Client: My target is dihydropteroate synthase from the Terrabacteria group: MIEEGADIIDIGAESTKPYSSAVEPDKQIEKLLPVVEFAKGKIPVSIDTRSAEVAEECIKAGAEIINDVSGFDYDKNLVDVIAKYEVKIVIQHSKGTPENMQDAPVYENFVDEIYFDLKRKIDLAISKGVKKENIIIDPGIGFGKTRENNFEIIKRLEELKGLGCPVMLGISRKSLLNMANEDNHTKDIFTTALNALAVEHGADYLRVHNVEMHKQLLSLLENFQK

The starting minibinder is: VDDDDDDDDALRALMLKYEERRRERRRRLANAGGDDDDDEDLDLLLMAFVDDDDDDRSAILIEMDSNGRILDVEVASADGSLSVSVIIRVR

How does it sit?

Consultant: The structures and outcomes here are computed, not measured, and real binding may differ. The binder's fourth strand and tail, Ser83 to Val90, pair backbones with two target segments, Ile8 to Gly12 and Asp204 to Val208. Its first two strands cover the target helix bearing Lys31, Val35 and Phe38.

Client: Briefly, what do Asp54→Glu, Ile62→Glu, Arg69→Lys and Ile87→Val do to binding?

Consultant: They greatly impair predicted binding, leaving no reliable placement to inspect. Binder Ile62 originally touches target Ile9 and Ile43, so a charge there may be costly, while valine shortens the side chain reaching target Met168 and Tyr205. No mutation can be blamed alone. The starting design remains the current lead.

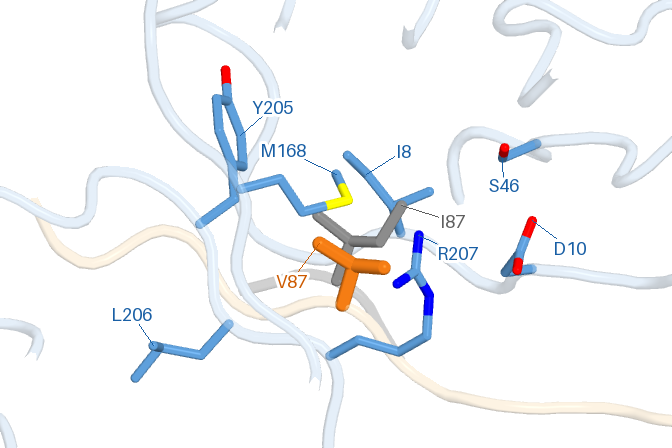
Ile87→Val, old side chain gray and new orange, with target residues including Ile8, Met168 and Tyr205 in blue. Throughout, dashed lines are the polar contacts of just the one model drawn; only those that persist from model to model count as bonds in the text.

Client: Explain how Val1→Leu and Ser83→Thr change binding.

Consultant: They leave predicted binding about as is. Binder position 1 has no lasting target contact either way. Thr83 keeps the backbone pairing with target Gly12 and adds a side-chain hydrogen bond to it, without evident benefit.

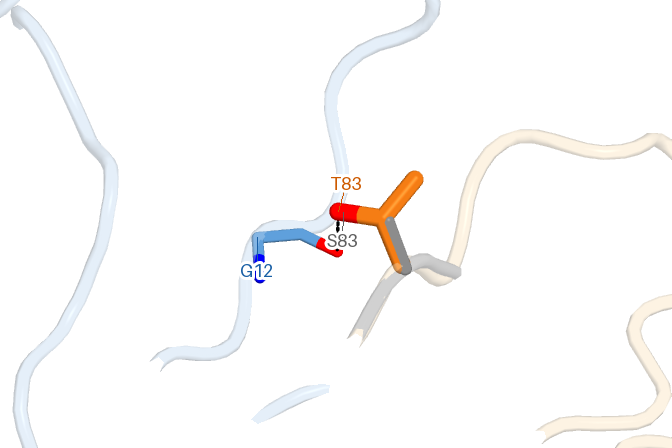
Ser83→Thr beside target Gly12.

Client: Do Ser85→Tyr and Val90→Trp disrupt association?

Consultant: No, modelled association is essentially unaffected. Tyr85 lies against target Arg207 instead of hydrogen-bonding to it, and Trp90 reaches target Leu221 and Gln225 while leaving Tyr205 and Leu206. Both keep their backbone bonds, which may explain the tolerance.

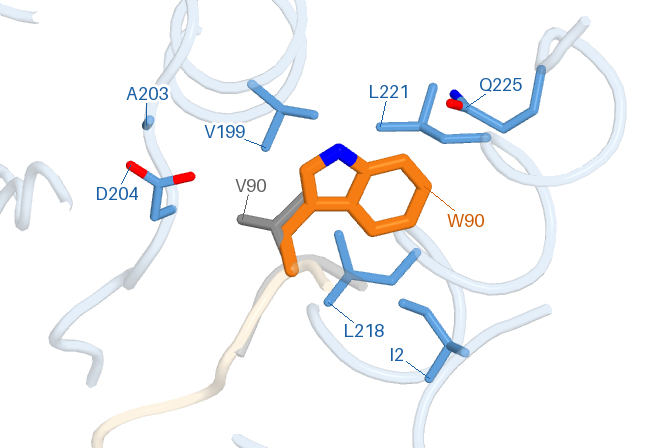
Val90→Trp near target Val199, Leu218, Leu221 and Gln225.

Client: What about Met64→Leu, Leu71→Asp, Asp79→Asn and Val90→Gln?

Consultant: No real effect is predicted. Asp71 gains a salt bridge to target Lys215, while neutral Asn79 gives up one to target Lys31. Leu64 still meets target Ile43, and Gln90 keeps its backbone bond but loses target Leu206 and Leu218. Gains and losses may cancel.

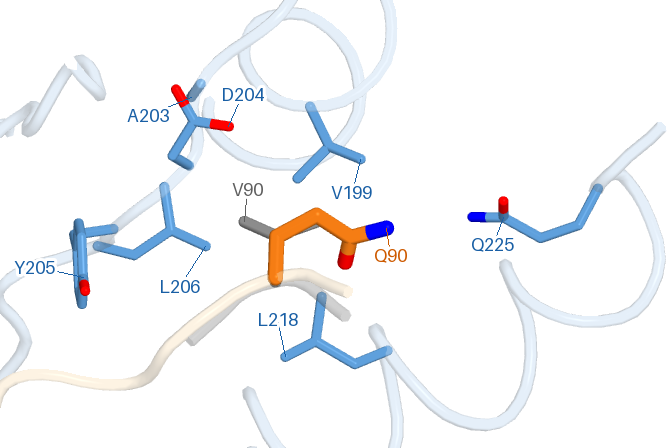
Val90→Gln near target Val199, Asp204 and Leu206.

Client: How do Ser81→Asp and Arg89→His change binding?

Consultant: Expected binding stays level. Asp81 turns a hydrogen bond with target Lys31 into a salt bridge and pairs backbones with target Glu14. His89 adds target Gly5 and Ala6. Why these additions bring nothing is unclear.

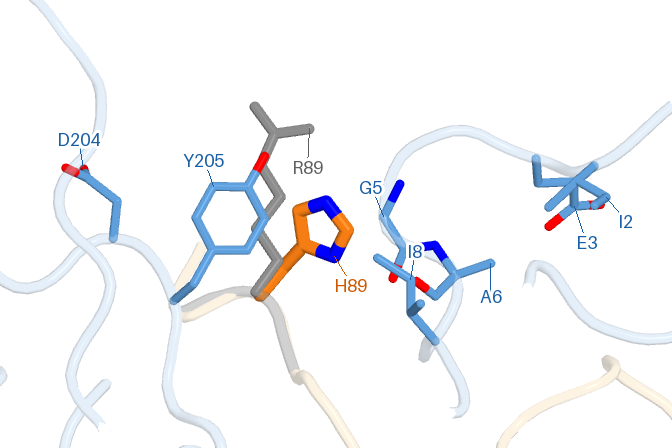
Arg89→His near target Gly5, Ala6 and Tyr205.

Client: Do Leu46→Val, Ile87→Lys, Arg89→Glu and Val90→Ile disrupt association?

Consultant: No, it is predicted to hold about steady. Lys87 still lies along target Ile8 and Met168 and forms a salt bridge with target Asp10, which probably accommodates its charge. Glu89 adds backbone bonds to target Gly5 and Ala6, while Val46 and Ile90 retain hydrophobic contacts.

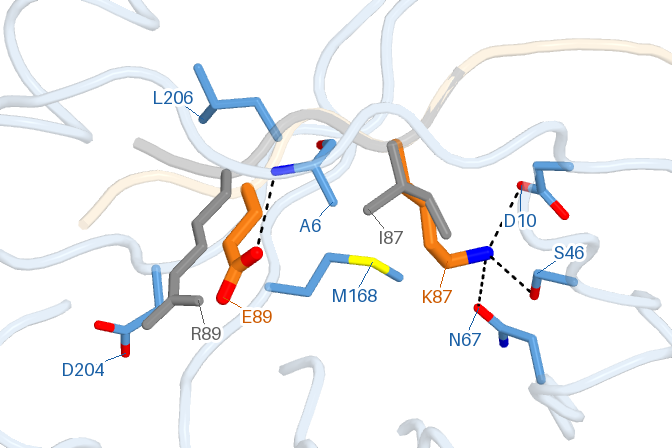
Ile87→Lys and Arg89→Glu with target Ala6, Asp10 and Met168.

Client: Briefly, Met47→Ile, Ile60→Phe, Val86→Asp and Arg91→Ala?

Consultant: Little effect on computed binding. Ile47 reaches target Pro34 and Val35, Phe60 adds target Ile11, and Ala91 has no stable partner. Asp86 keeps its backbone bond to target Val208, though binder Ile70 loses its hold on target Asp7.

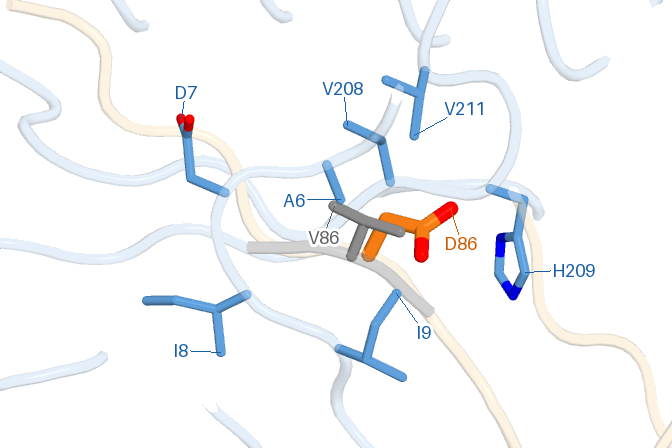
Val86→Asp near target Ala6, Val208 and Val211.

Client: Explain what Val50→Ile and Ile60→Leu do.

Consultant: They leave modelled binding much the same. Ile50 shifts from target Lys31 to Pro34 and Val35, and Leu60 keeps target Val35, so the helix still faces similar hydrophobic chemistry.

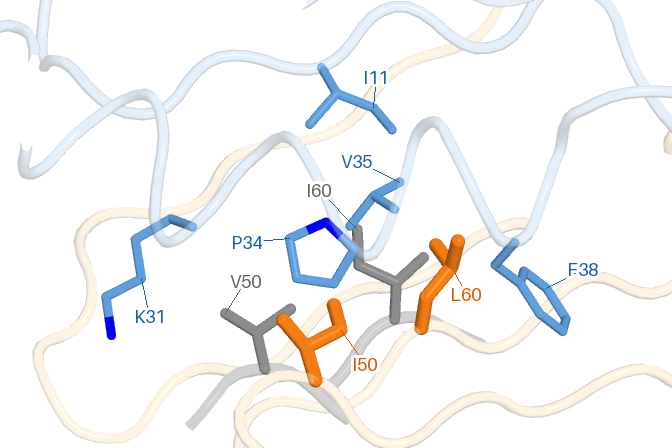
Val50→Ile and Ile60→Leu with target Lys31, Pro34 and Val35.

Client: Is association disrupted by Asp56→Trp, Ile70→Phe, Leu71→Ile and Asp72→Met?

Consultant: No, the prediction hardly moves. Phe70 adds target Ile8, but Trp56 finds no lasting partner, and Ile71 and Met72 only graze target Val211 and Glu212. No mutation so far is carried forward.

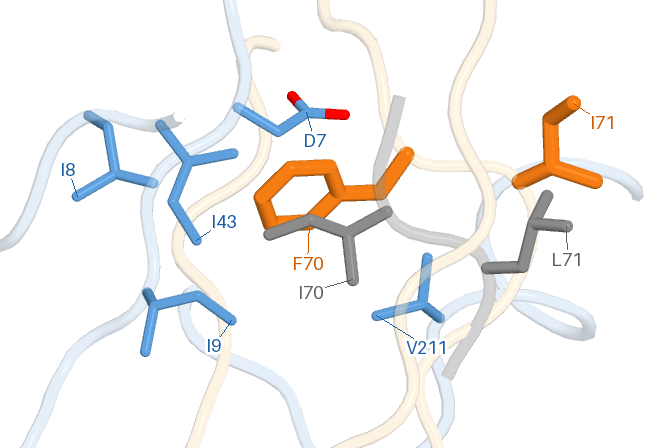
Ile70→Phe and Leu71→Ile near target Asp7, Ile8 and Val211.

Client: What about Ala48→Leu and Asp53→Ser?

Consultant: They improve predicted binding. Leu48 spans target Val35 and Phe38, where alanine meets only Phe38. Ser53 removes a negative charge beside target Glu30 and hydrogen-bonds to it and to target Lys27. Fuller packing and relieved repulsion could both contribute. This variant becomes the current lead.

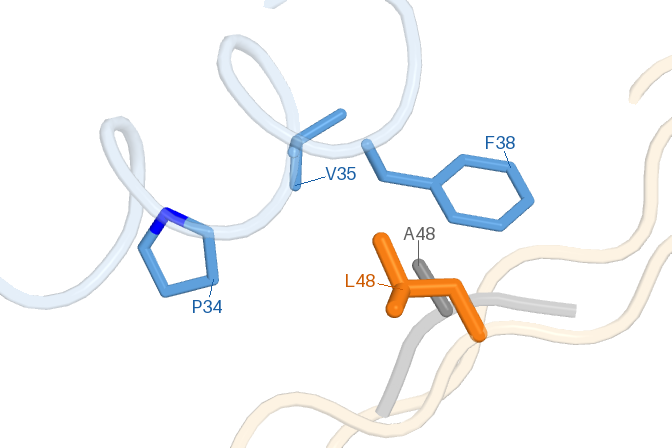
Ala48→Leu with target Pro34, Val35 and Phe38.

Client: How do Ile70→Ala, Leu71→Ile, Leu82→Val and Ile87→Phe change binding?

Consultant: Predicted binding roughly matches the current lead, which stays. Ala70 loses target Ile9 but keeps its backbone bonds, Ile71 remains peripheral, and Val82 meets target Lys31. Phe87 trades target Tyr205 for Ser46 and Asn67, suggesting room for a ring.

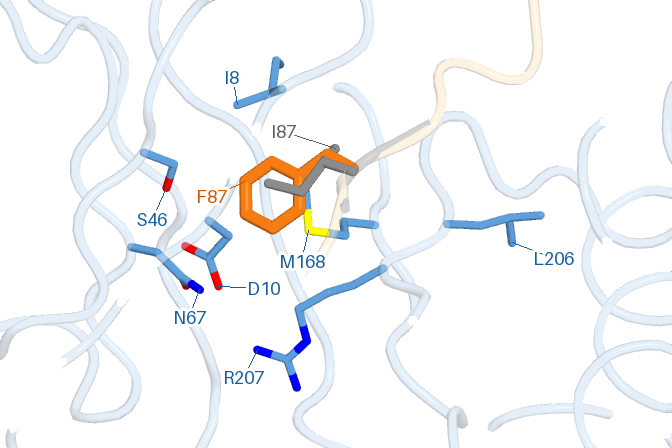
Ile87→Phe among target Ile8, Ser46, Asn67 and Met168.

Client: Do Val50→Trp, Ile62→Val, Ile70→His and Ser85→Phe disrupt association?

Consultant: Yes, modelled association weakens, so the variant is dropped. His70 loses the backbone bonds to target Asp7 and Lys215, and Val62 leaves target Ile9 and Ile43 for Phe38. Trp50 still touches target Lys31. Phe85 loses the hydrogen bond to target Arg207, but so does the tolerated tyrosine, which makes binder positions 62 and 70 likelier causes.

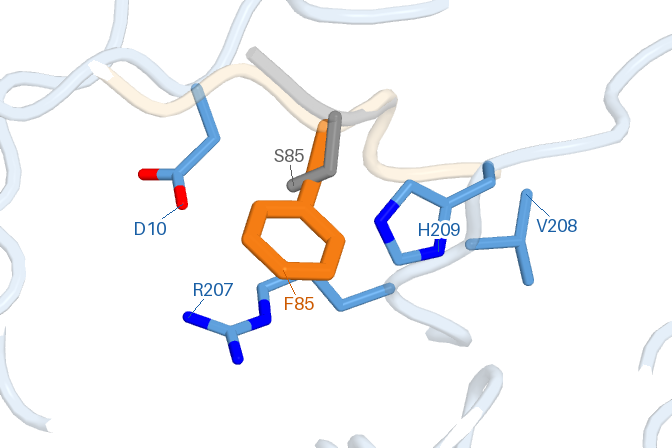
Ser85→Phe near target Asp10, Arg207 and His209.

Client: Briefly, Leu71→Val and Ser81→Thr?

Consultant: No appreciable effect is expected. Val71 still only brushes the target. Thr81 keeps the hydrogen bond to target Lys31 and adds backbone pairing with target Glu14, while binder Ser53 lets go of target Glu30.

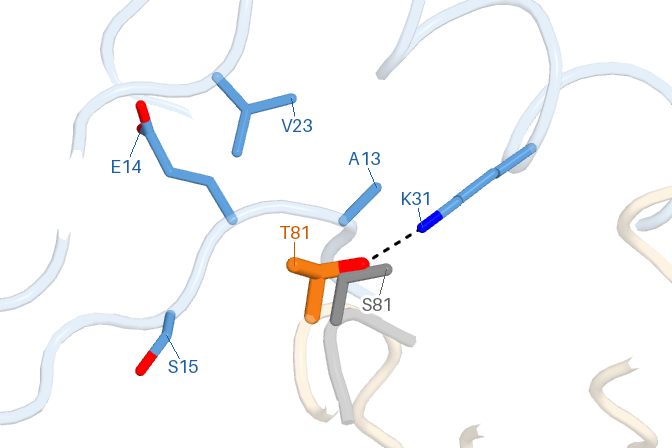
Ser81→Thr near target Glu14 and Lys31.

Client: Explain how Ile70→Ala and Ile88→Met change binding.

Consultant: They leave computed binding about as is. Both retain their backbone bonds. Ala70 loses target Ile9, and the longer Met88 exchanges target Val211 for His214 and Lys215. The current lead stands.

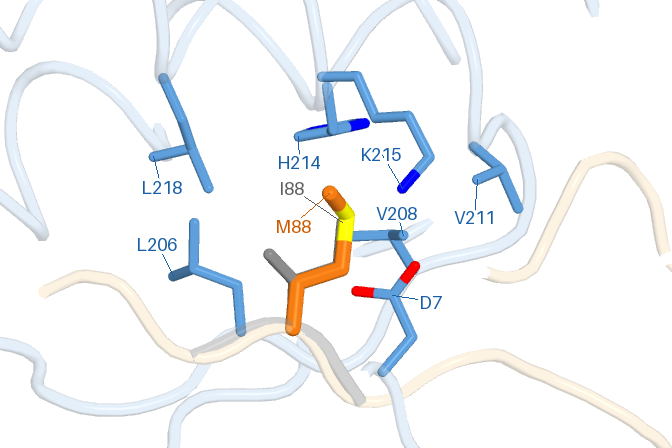
Ile88→Met near target Val208, Val211, His214 and Lys215.

Client: Do Leu44→Glu, Val50→Trp, Ile70→Ala and Ser81→Thr disrupt association?

Consultant: No, predicted association is promoted, making this the current lead. Where valine meets only target Lys31, Trp50 also covers target Pro34 and Val35 and hydrogen-bonds to the Lys31 backbone. Glu44 has no stable target contact, Ala70 keeps its backbone bond to target Asp7, and Thr81 only skims the surface. Tryptophan's broad ring and hydrogen-bond donor offer a plausible explanation, but it is never tried alone and also appears in a poorer variant, without those extra contacts.

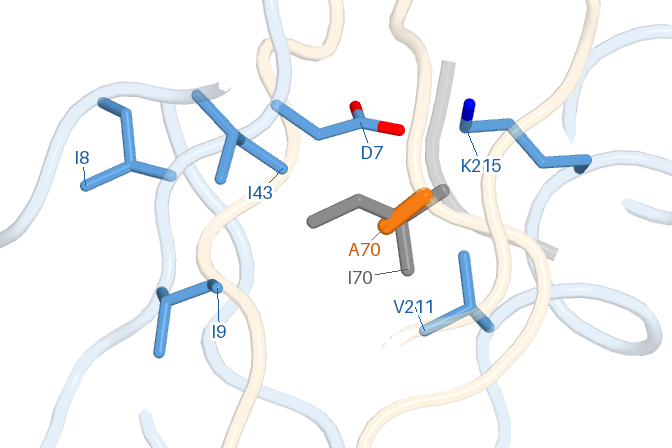
Ile70→Ala near target Asp7, Ile9 and Lys215.

Client: What about Asp54→Lys, Arg69→Ile, Ser85→Asp and Val90→Asn?

Consultant: They impair predicted binding and are not kept. Lys54 forfeits a salt bridge with target Lys27. Asp85 loses the hydrogen bond to target Arg207 and puts a negative charge beside target Asp10. Ile69 meets target Asp7, while Asn90 loses target Leu206. Mismatched charge is a likely cause, especially as polar glutamine is tolerated at binder position 90.

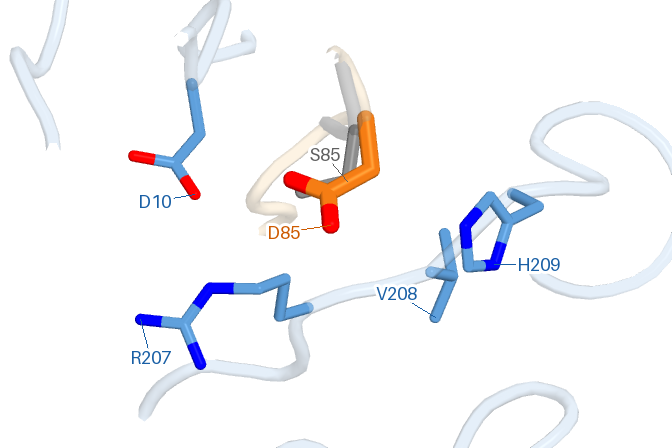
Ser85→Asp near target Asp10, Arg207 and His209.

Client: Which design comes out best?

Consultant: The predictions favor the one carrying Leu44→Glu, Ala48→Leu, Val50→Trp, Asp53→Ser, Ile70→Ala and Ser81→Thr, whose interface is confidently modelled: VDDDDDDDDALRALMLKYEERRRERRRRLANAGGDDDDDEDLDELLMLFWDDSDDDRSAILIEMDSNGRALDVEVASADGTLSVSVIIRVR

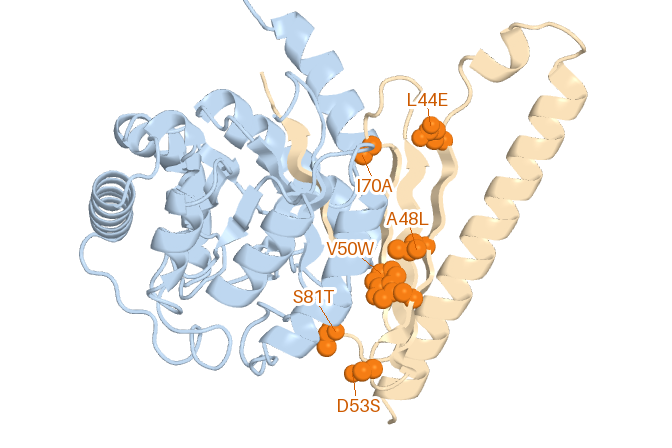
The final complex, target pale blue and binder pale orange, with side chains that differ from the start as orange spheres.

Client: So what does this target want from a binder?

Consultant: The predictions favor backbone pairing along binder residues 83 to 90. That stretch tolerates varied side chains, including lysine or phenylalanine at 87, but no variant altering it comes out ahead.

Both gains involve larger hydrophobic side chains against target Pro34, Val35 and Phe38: leucine at binder 48, then tryptophan at 50, each alongside other mutations. Nearby, the favored design has a small, neutral hydrogen-bonding residue at 53 facing target Glu30, and acidic residues facing target Lys27 and Lys31. It keeps isoleucine at 62 against target Ile9, while alanine suffices at 70.

The poorer variants, all with several mutations, suggest avoiding a charged or smaller residue at binder 62, histidine at 70, lysine at 54 near target Lys27, and aspartate at 85 beside target Asp10.